# Side-chain changes in an antibody Fv modelled against a bacterial DUF4911 domain-containing protein

Target sequence: MQRYFRVDRKNIAFLKFILEAYDGMAVMRTLGPHEGVVELMIAPDFERDVNEILDNLRGEFEVQPIDPPADIKEL

Starting Fv: VH: EVQLQQSGTVLARPGASVKMSCEASGYTFTRYYMHWLKKRPGQGLEWIGTIYPRNGDTSYNQRFKGKAKLTAVTSTSTAYMELSSLTNEDSAVYYCTRPLLPLFRLPLFAYWGQGTTLTVSS VL: DIQMTQTTSSLSASLGDRVTISCRASQDISGLLTWYQQKPDGTVKLLIYYASILRSGVPSRFSGSGSGTDYSLTISNLEQEDVANYFCQQFKSSPATFGGGTKLEIK

In silico complex, binder last:
């Protein structure tokens, strides 16, 4: 399943490190590096786990869910 | 609101065993690893090991294998560390600590207990 | 095991100063470094993780930098409450290892 977020650019590398640390849980791609827009592809059995991690990280820095950005894929 | 309350000061003889506790509150105990650290005066902290309370899985620093045993009781949200065959080298302050994030052993120690002082008198 | 070294064991500075505390790893840790503050009452706080991300609730006068083997904690506009022991910790590989600490005092 695919989810989309806005994250401060300085925190993208850490977020990627965390979400990809557990093999097969999720893959993160940066769609808009200047805007801080990321795509997260979550394995079906890990949706609850990823949501829990993101909820904890929202207490530390912004990880704002957004709608799928249609115009980003034109690049 | 996350709190880790450790058991009180322990005085022990060489060769004895002691068991200390770390009672957790303010979060889902079974979703986070619990780590244990040792602090001797004038030295840096040492990582002892970690336990995942949901299933009891443990991982230890090689230097503490056979010295420390980590357990957890999920019904009381309490982690335990037993130290065996005590020597003067085991005299230290021991901390339990919870990582920032659930599910990972990642040692980003965000919440700390107040410490348990162990004194082993020769 | 990765050795973490803080060569300065104590540091004296004045209120309002900018101080820098150094930490060196025995091998590349790729920014996988955390800074802690232990106050005289024994309380320990996580200040900075991933070398430069400020923990929520930590004053912005704290900052972290570095890469590879060399890392720094900077405290700007030093305040009396900053009297503490500051130590680094790597999380690149198990076991986690810690620097020996740098005690900061106000003169």
């Amino acid at each position: 399943m695919q989810r989309y977020f806005r994250v401060d650019r300085k925190n993208i590398a850490f977020l990627k490190f965390i979400l990809e640390a557990y093999d097969g849980m999720a893959v993160m791609r940066t769609l808009g590096p200047h805007e801080g827009v990321v795509e997260l592809m979550i394995a079906p059995d890990f949706e609850r786990d990823v949501n829990e991690i993101l909820d904890n990280l929202r207490g530390e820095f912004e990880v704002q869910p957004i709608d799928p950005p249609a115009d980003i894929k034109e690049l | 609101e996350v709190q880790l309350q450790q058991s009180g000061t322990v005085l022990a003889r060489p060769g004895a065993s002691v068991k200390m506790s770390c009672e957790a509150s303010g979060y889902t105990f079974t979703r986070y690893y619990m780590h244990w650290l040792k602090k001797r005066p004038g030295q840096g902290l040492e990582w002892i090991g970690t336990i995942y309370p949901r299933n009891g899985d443990t991982s230890y620093n090689q230097r503490f294998k056979g010295k420390a045993k980590l357990t957890a009781v999920t019904s009381t949200s309490t982690a335990y560390m037993e130290l065996s065959s005590l020597t003067n080298e085991d005299s230290a302050v021991y901390y339990c600590t919870r990582p920032l994030l659930p599910l990972f052993r990642l040692p980003l120690f965000a919440y700390w207990g107040q410490g348990t002082t162990l004194t082993v008198s020769s | 095991d990765i050795q973490m070294t803080q060569t300065t064991s104590s540091l004296s500075a004045s209120l309002g100063d900018r101080v820098t505390i150094s930490c060196r790893a025995s091998q590349d840790i790729s920014g996988l470094l955390t800074w802690y503050q232990q106050k005289p009452d024994g309380t320990v706080k996580l200040l900075i993780y991933y070398a430069s991300i400020l923990r929520s609730g930590v004053p912005s006068r704290f900052s972290g930098s570095g890469s590879g083997t060399d890392y720094s904690l900077t405290i700007s506009n030093l305040e009396q409450e900053d009297v503490a022991n500051y130590f680094c910790q790597q999380f690149k590989s198990s076991p986690a290892t810690f620097g020996g600490g740098t005690k900061l005092e106000i003169k």

The site was largely helical, with nonpolar and aromatic residues (Ala13, Phe14, Phe17, Ile18, Ala21, Ile53, Leu57), the loop residue Tyr22, and a polar, acidic group (Asp49, Glu52, Asn56, Glu60). All structures and binding outcomes described here were computed, and none was measured.

Binder residues carry the prefix VH or VL and are numbered sequentially along each chain; unprefixed residues belong to the target. Each mutant was made from and compared with the incumbent, the best design up to that point.

## 1. VH 100 and VL 91

Tyrosine in place of both VH Leu100 and VL Phe91 was predicted to reduce affinity. The leucine had rested against Glu60; its replacement added hydrogen bonds to Glu60 and the Asn56 backbone, while VL Tyr91 still met Phe17. However, VH Phe104 lost Ile53, suggesting that a shift in CDR-H3 offset the new bonds.

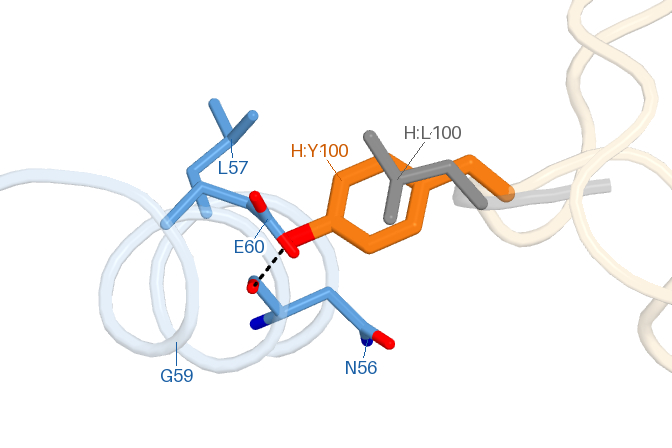
Tyrosine in place of VH Leu100 near Asn56, Leu57 and Glu60, with the old side chain gray, the new one orange and target residues blue. Only one of the repeated predictions is pictured each time, with dashes for its possible hydrogen bonds; the discussion ignores those that don't recur across predictions.

## 2. VL 50 and VL 55

Asparagine in place of VL Tyr50, with lysine in place of VL Arg55, yielded a binder predicted to grip less firmly. Lysine preserved the salt bridge to Glu60. Asparagine kept Phe14 but lost Ala13, and a small amide probably covered this nonpolar patch less well than a ring.

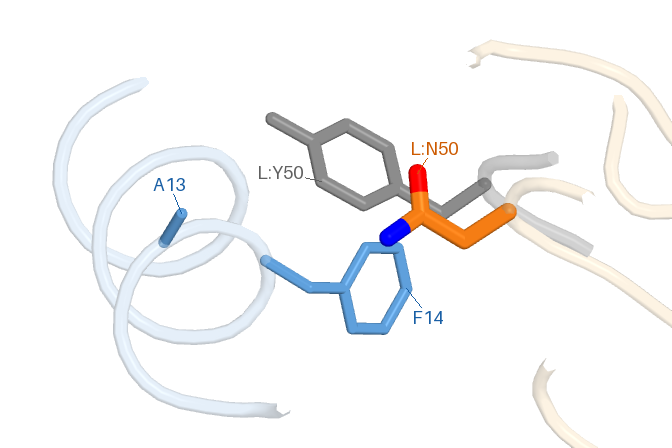
Asparagine in place of VL Tyr50 beside Ala13 and Phe14.

## 3. VH 108 and VL 55

Introducing valine in place of VH Leu108 and leucine in place of VL Arg55 lowered the predicted affinity. The shorter valine no longer reached Phe14. Leucine still touched Glu60 but could not form arginine's salt bridge. Either loss could have accounted for the result.

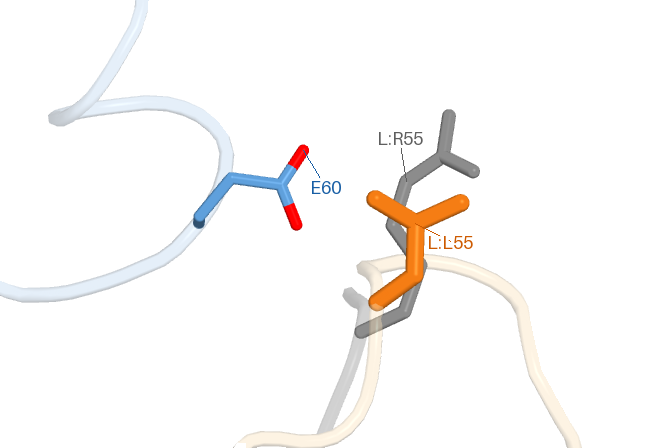
Leucine in place of VL Arg55 beside Glu60.

## 4. VH 103 and VL 91

Threonine in place of VH Leu103, with proline in place of VL Phe91, looked like a downgrade in silico. The leucine had lain against Asp49 and Ile53, whereas threonine only grazed Tyr22. Proline gave up the aromatic contact with Phe17. Both changes thus withdrew nonpolar surface from the interface.

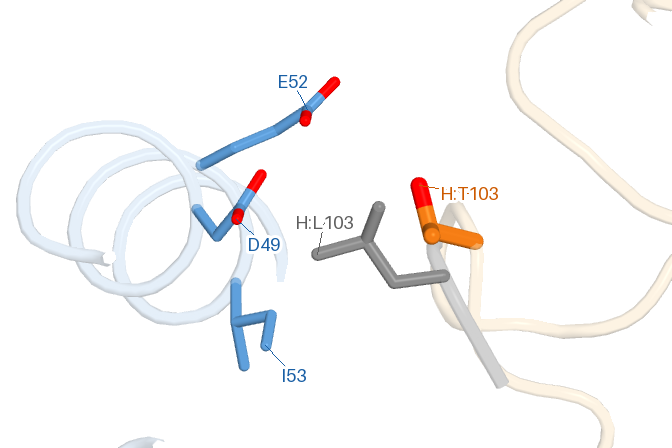
Threonine in place of VH Leu103, with Asp49, Glu52 and Ile53.

## 5. VH 32 and VH 104

With serine in place of VH Tyr32 and arginine in place of VH Phe104, the Fv ended up a weaker predicted binder. Serine lost the hydrogen bond to Asn56. The phenylalanine had nestled among Ile18, Ala21, Tyr22 and Ile53, but arginine retained only Tyr22, consistent with a charged group being ill suited to this hydrophobic patch.

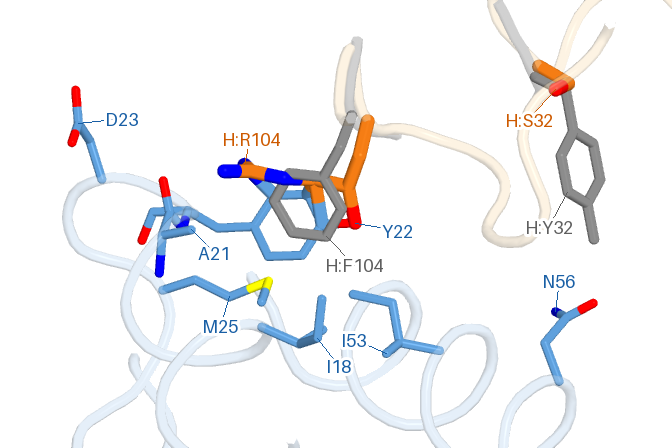
Arginine in place of VH Phe104 and serine in place of VH Tyr32, with Ile18, Tyr22, Ile53 and Asn56.

## 6. VH 102 and VL 50

Phenylalanine in place of VH Pro102, with leucine in place of VL Tyr50, was predicted to reduce affinity greatly. The mutant could not be placed reliably on the target, so its contacts were unknown. The proline had met Glu52 and Asn56 and may have shaped CDR-H3, while the tyrosine had covered Ala13 and Phe14.

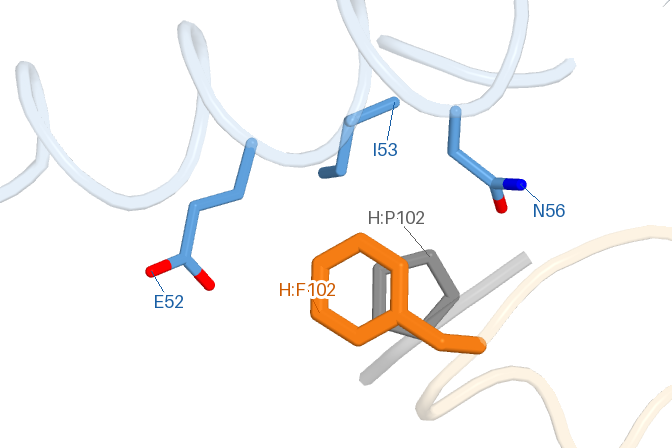
Phenylalanine in place of VH Pro102, with Glu52, Ile53 and Asn56.

## 7. VH 103 and VL 91

Glutamate in place of VH Leu103, with tyrosine in place of VL Phe91, gave a looser predicted grip. The tyrosine kept Phe17, but glutamate left Asp49 and Ile53 and merely brushed Tyr22. Repulsion from Asp49 was plausible, although neutral threonine had retreated similarly, pointing to the lost leucine packing as a shared cause.

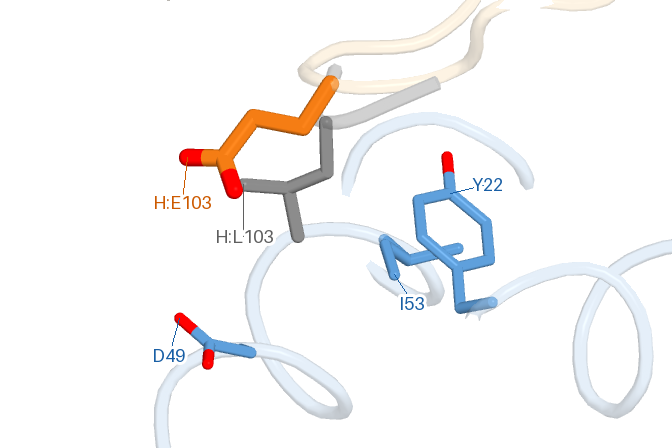
Glutamate in place of VH Leu103, with Tyr22, Asp49 and Ile53.

## 8. VL 55 and VL 91

Introducing tyrosine in place of VL Arg55 and histidine in place of VL Phe91 sharply lowered the predicted affinity. No dependable binding arrangement emerged. The changes removed the charge that had paired with Glu60 and made the partner of Phe17 more polar, perhaps weakening both anchors at once.

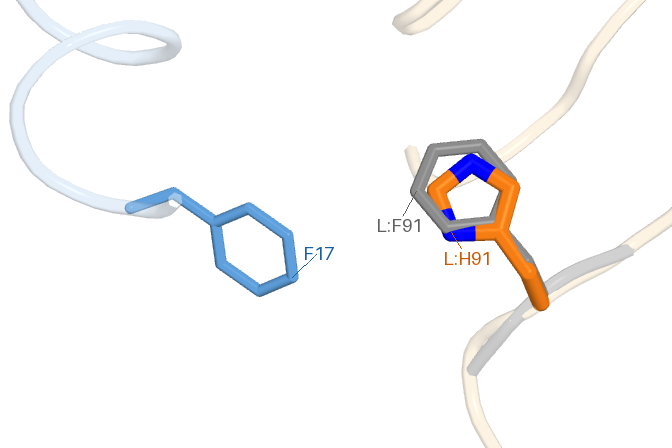
Histidine in place of VL Phe91 beside Phe17, with the mutant laid onto the earlier design's pose.

## 9. VL 49 and VL 50

Arginine in place of both VL Tyr49 and VL Tyr50 looked like a major downgrade in silico. The position of the Fv on the target became uncertain. Both tyrosines had lain against Phe14, and adjacent positive charges were probably a poor match for that nonpolar surface.

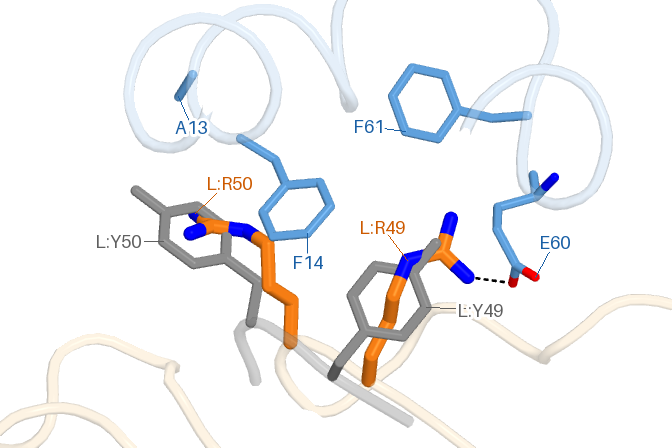
Arginine in place of VL Tyr49 and VL Tyr50, with Ala13, Phe14 and Glu60.

## 10. VH 100 and VH 106

Tyrosine in place of VH Leu100 and isoleucine in place of VH Leu106 left a weaker predicted binder. Isoleucine maintained the Phe17 contact, and tyrosine again hydrogen-bonded to Glu60 and the Asn56 backbone. Yet VH Tyr32 and VH Pro102 lost Asn56, and VH Phe104 lost Ile53, so the new bonds apparently came at the expense of existing contacts.

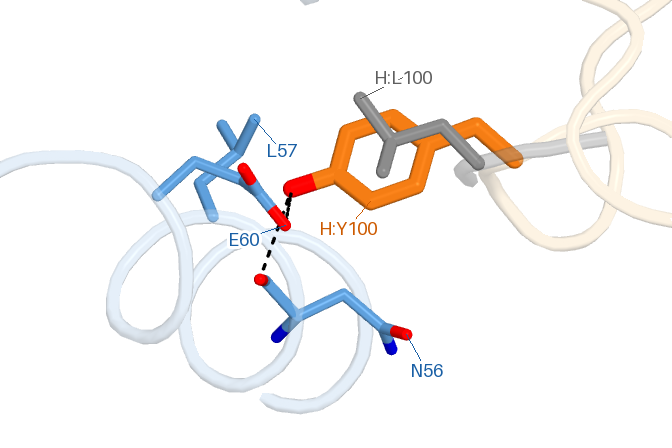
Tyrosine in place of VH Leu100 near Asn56, Leu57 and Glu60.

## 11. VH 54 and VH 104

Glycine in place of VH Arg54, with methionine in place of VH Phe104, was predicted to enhance affinity, and this mutant became the incumbent. Neither residue at VH 54 engaged the target consistently. Methionine kept only Ile18 among the ring's former partners, so the contacts did not explain the gain. A flexible nonpolar chain may have fitted more easily, but the glycine could equally have been responsible.

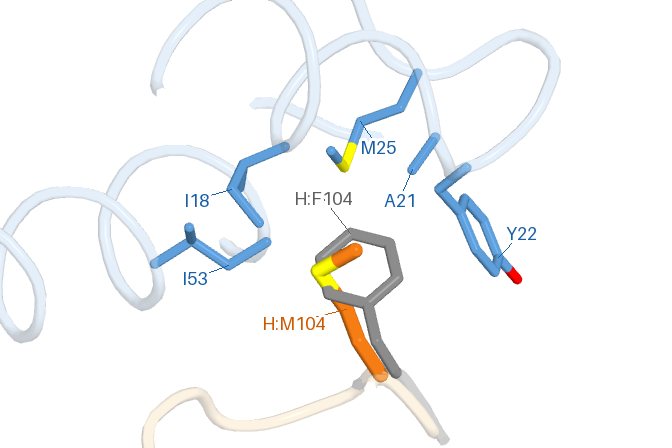
Methionine in place of VH Phe104, with Ile18, Ala21, Tyr22 and Ile53.

## 12. VL 31 and VL 32

Glutamate in place of VL Gly31, with proline in place of VL Leu32, yielded a binder predicted to grip more firmly, and both changes were carried forward. VL 31 had no lasting target contact before or after. Proline preserved leucine's contact with Phe17, which VL Tyr50 now also reached. A stiffer CDR-L1 may have helped the neighbouring side chains close around that ring.

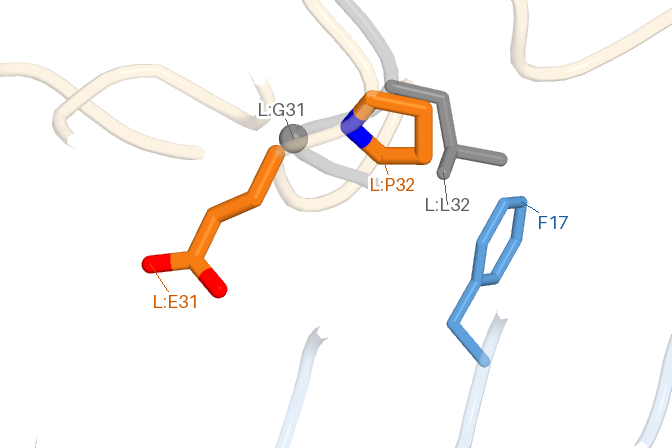
Proline in place of VL Leu32 and glutamate in place of VL Gly31, with Phe17.

## 13. VL 53 and VL 56

Introducing lysine in place of VL Ile53 and phenylalanine in place of VL Ser56 lowered the predicted affinity. Lysine kept Phe14, reached Phe61 and hydrogen-bonded to Asn11. Phenylalanine retained the backbone bond to Glu60 but lost serine's bond to the Gly59 backbone, and VL Tyr50 lost Ala13. These losses, or the cost of placing a charge beside aromatic rings, may have outweighed the gains.

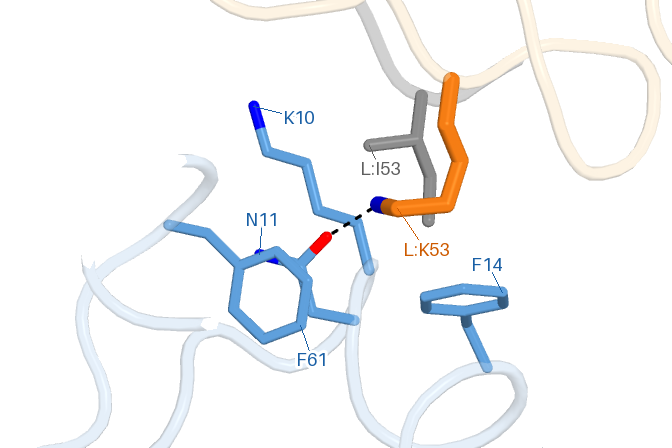
Lysine in place of VL Ile53, with Asn11, Phe14 and Phe61.

## 14. VH 31 and VL 32

Threonine in place of VH Arg31, with alanine in place of VL Pro32, looked like a step down in silico. Although close to the like-charged Arg48, the arginine had formed salt bridges with Asp49 and Glu52; threonine only skimmed Glu52. Alanine lost Phe17. Any relief of repulsion appeared insufficient to compensate.

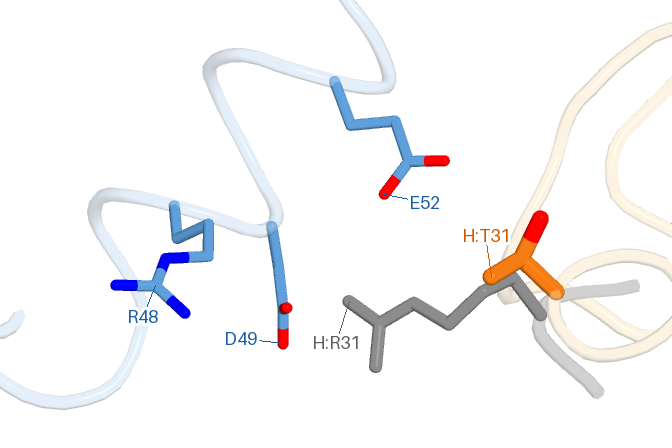
Threonine in place of VH Arg31, with Arg48, Asp49 and Glu52.

## 15. VH 32 and VH 103

With serine in place of VH Tyr32 and phenylalanine in place of VH Leu103, the Fv ended up a weaker predicted binder. Serine again forfeited the Asn56 hydrogen bond. Phenylalanine kept Asp49 but exchanged Tyr22 for Glu52, while VH Pro102 lost Glu52 and Ile53, as though the bulkier ring had displaced its neighbour.

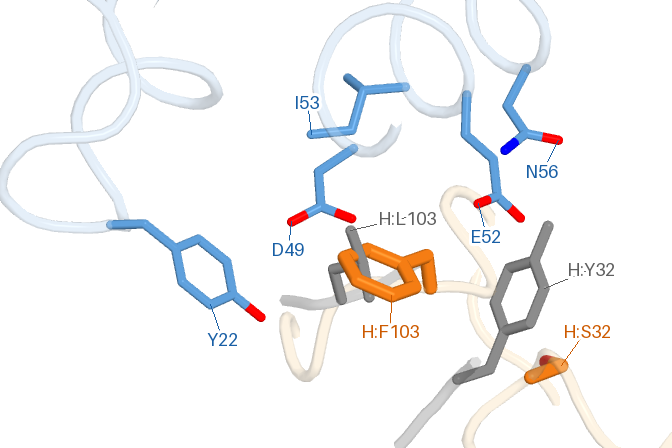
Phenylalanine in place of VH Leu103 and serine in place of VH Tyr32, with Tyr22, Asp49, Glu52 and Asn56.

## 16. VH 104 and VL 92

Phenylalanine in place of VH Met104, with tyrosine in place of VL Lys92, was predicted to reduce affinity. The methionine had touched Ile18 and Tyr22 in the incumbent, and the restored ring added Met25 and Ile53. VL 92 stayed out of regular contact. Broader contact thus did not explain the outcome, which agreed with a preference for methionine without isolating it.

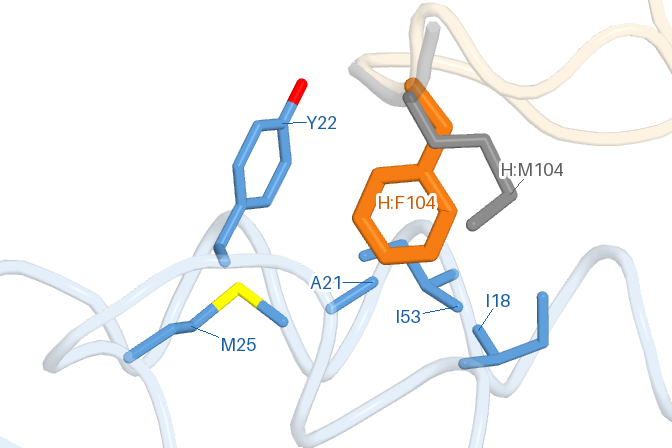
Phenylalanine in place of VH Met104, with Ile18, Tyr22, Met25 and Ile53.

## 17. VH 107 and VL 49

Alanine in place of VH Pro107, with glutamine in place of VL Tyr49, gave a firmer predicted grip, and this mutant became the incumbent. Glutamine, at a framework position, kept the Phe14 contact and added a hydrogen bond to Glu60, plausibly suiting the boundary between nonpolar and acidic surfaces. VH 107 made no persistent contact but may have altered the loop's shape. VH Arg31 also no longer lay close to Arg48.

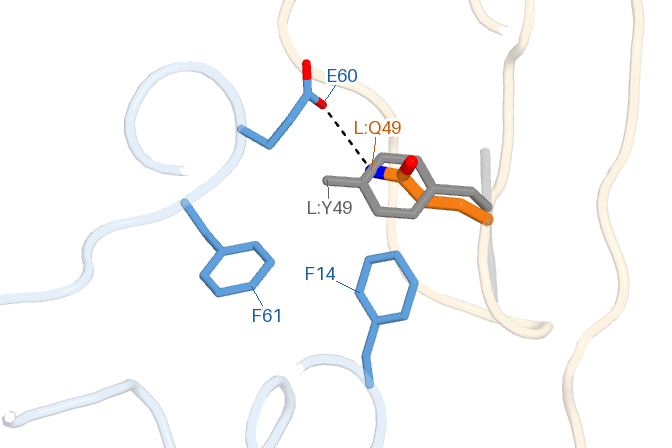
Glutamine in place of VL Tyr49, with Phe14, Glu60 and Phe61.

## 18. VH 100 and VL 30

Introducing tyrosine in place of VH Leu100 and aspartate in place of VL Ser30 lowered the predicted affinity. Neither residue at VL 30 held the target. The tyrosine added Leu57 to the Glu60 contact but lacked its earlier hydrogen bonds. VH Met104 and VH Leu106 gained nonpolar contacts, while VH Pro102 and VH Leu103 lost Tyr22, again suggesting an unfavorable rearrangement of CDR-H3.

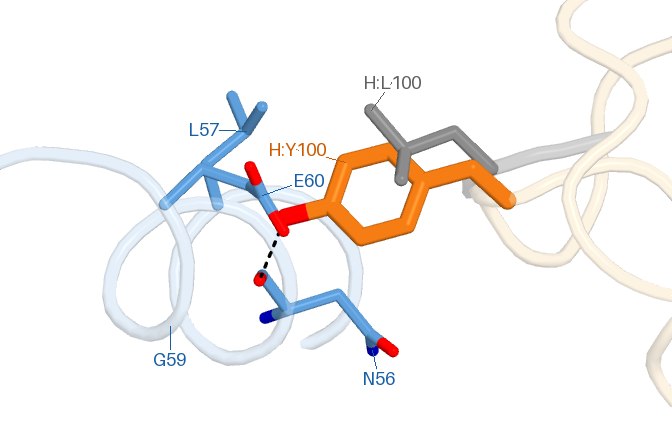
Tyrosine in place of VH Leu100 beside Asn56, Leu57 and Glu60.

## The final design and the target's preferences

The best design was mutant 17, which carried VH Gly54, Met104 and Ala107 and VL Glu31, Pro32 and Gln49. It was predicted to bind far better than the starting Fv, with a confidently modelled interface.

Final Fv: VH: EVQLQQSGTVLARPGASVKMSCEASGYTFTRYYMHWLKKRPGQGLEWIGTIYPGNGDTSYNQRFKGKAKLTAVTSTSTAYMELSSLTNEDSAVYYCTRPLLPLMRLALFAYWGQGTTLTVSS VL: DIQMTQTTSSLSASLGDRVTISCRASQDISEPLTWYQQKPDGTVKLLIQYASILRSGVPSRFSGSGSGTDYSLTISNLEQEDVANYFCQQFKSSPATFGGGTKLEIK

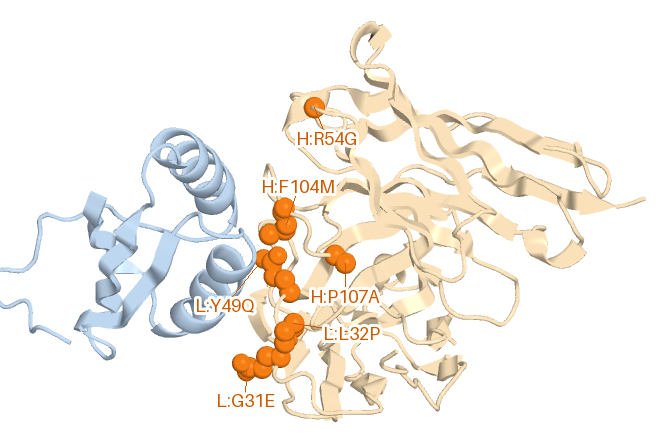
The final complex, with the target pale blue, the binder pale orange and side chains that differ from the start as orange spheres.

Because changes came in pairs, single-position preferences remained inferences. The predictions favored nonpolar cover over the hydrophobic face: VH Leu108, VL Tyr50 and VL Ile53 at Phe14; VH Leu106, VL Pro32 and VL Phe91 at Phe17; and VH Leu101 and Met104 at Ile18. VH Pro102 and Leu103 completed the fit around Tyr22.

At the polar margins, they favored arginine at VH 31 for Asp49 and Glu52 and at VL 55 for Glu60. They also favored hydrogen-bond donors: VH Tyr32 for Asn56, VL Gln49 for Glu60 and VL Ser56 for the Gly59 backbone.

The predictions argued against charged or small polar residues on the hydrophobic face, shortened side chains at Phe14 or Phe17, and loss of the salt bridges. Mutants with aromatic rings introduced at VH 100, 102, 103 or 104 also fared worse, even when they gained contacts. The modelled target favored compact or flexible nonpolar residues in CDR-H3, bordered by well-placed polar partners.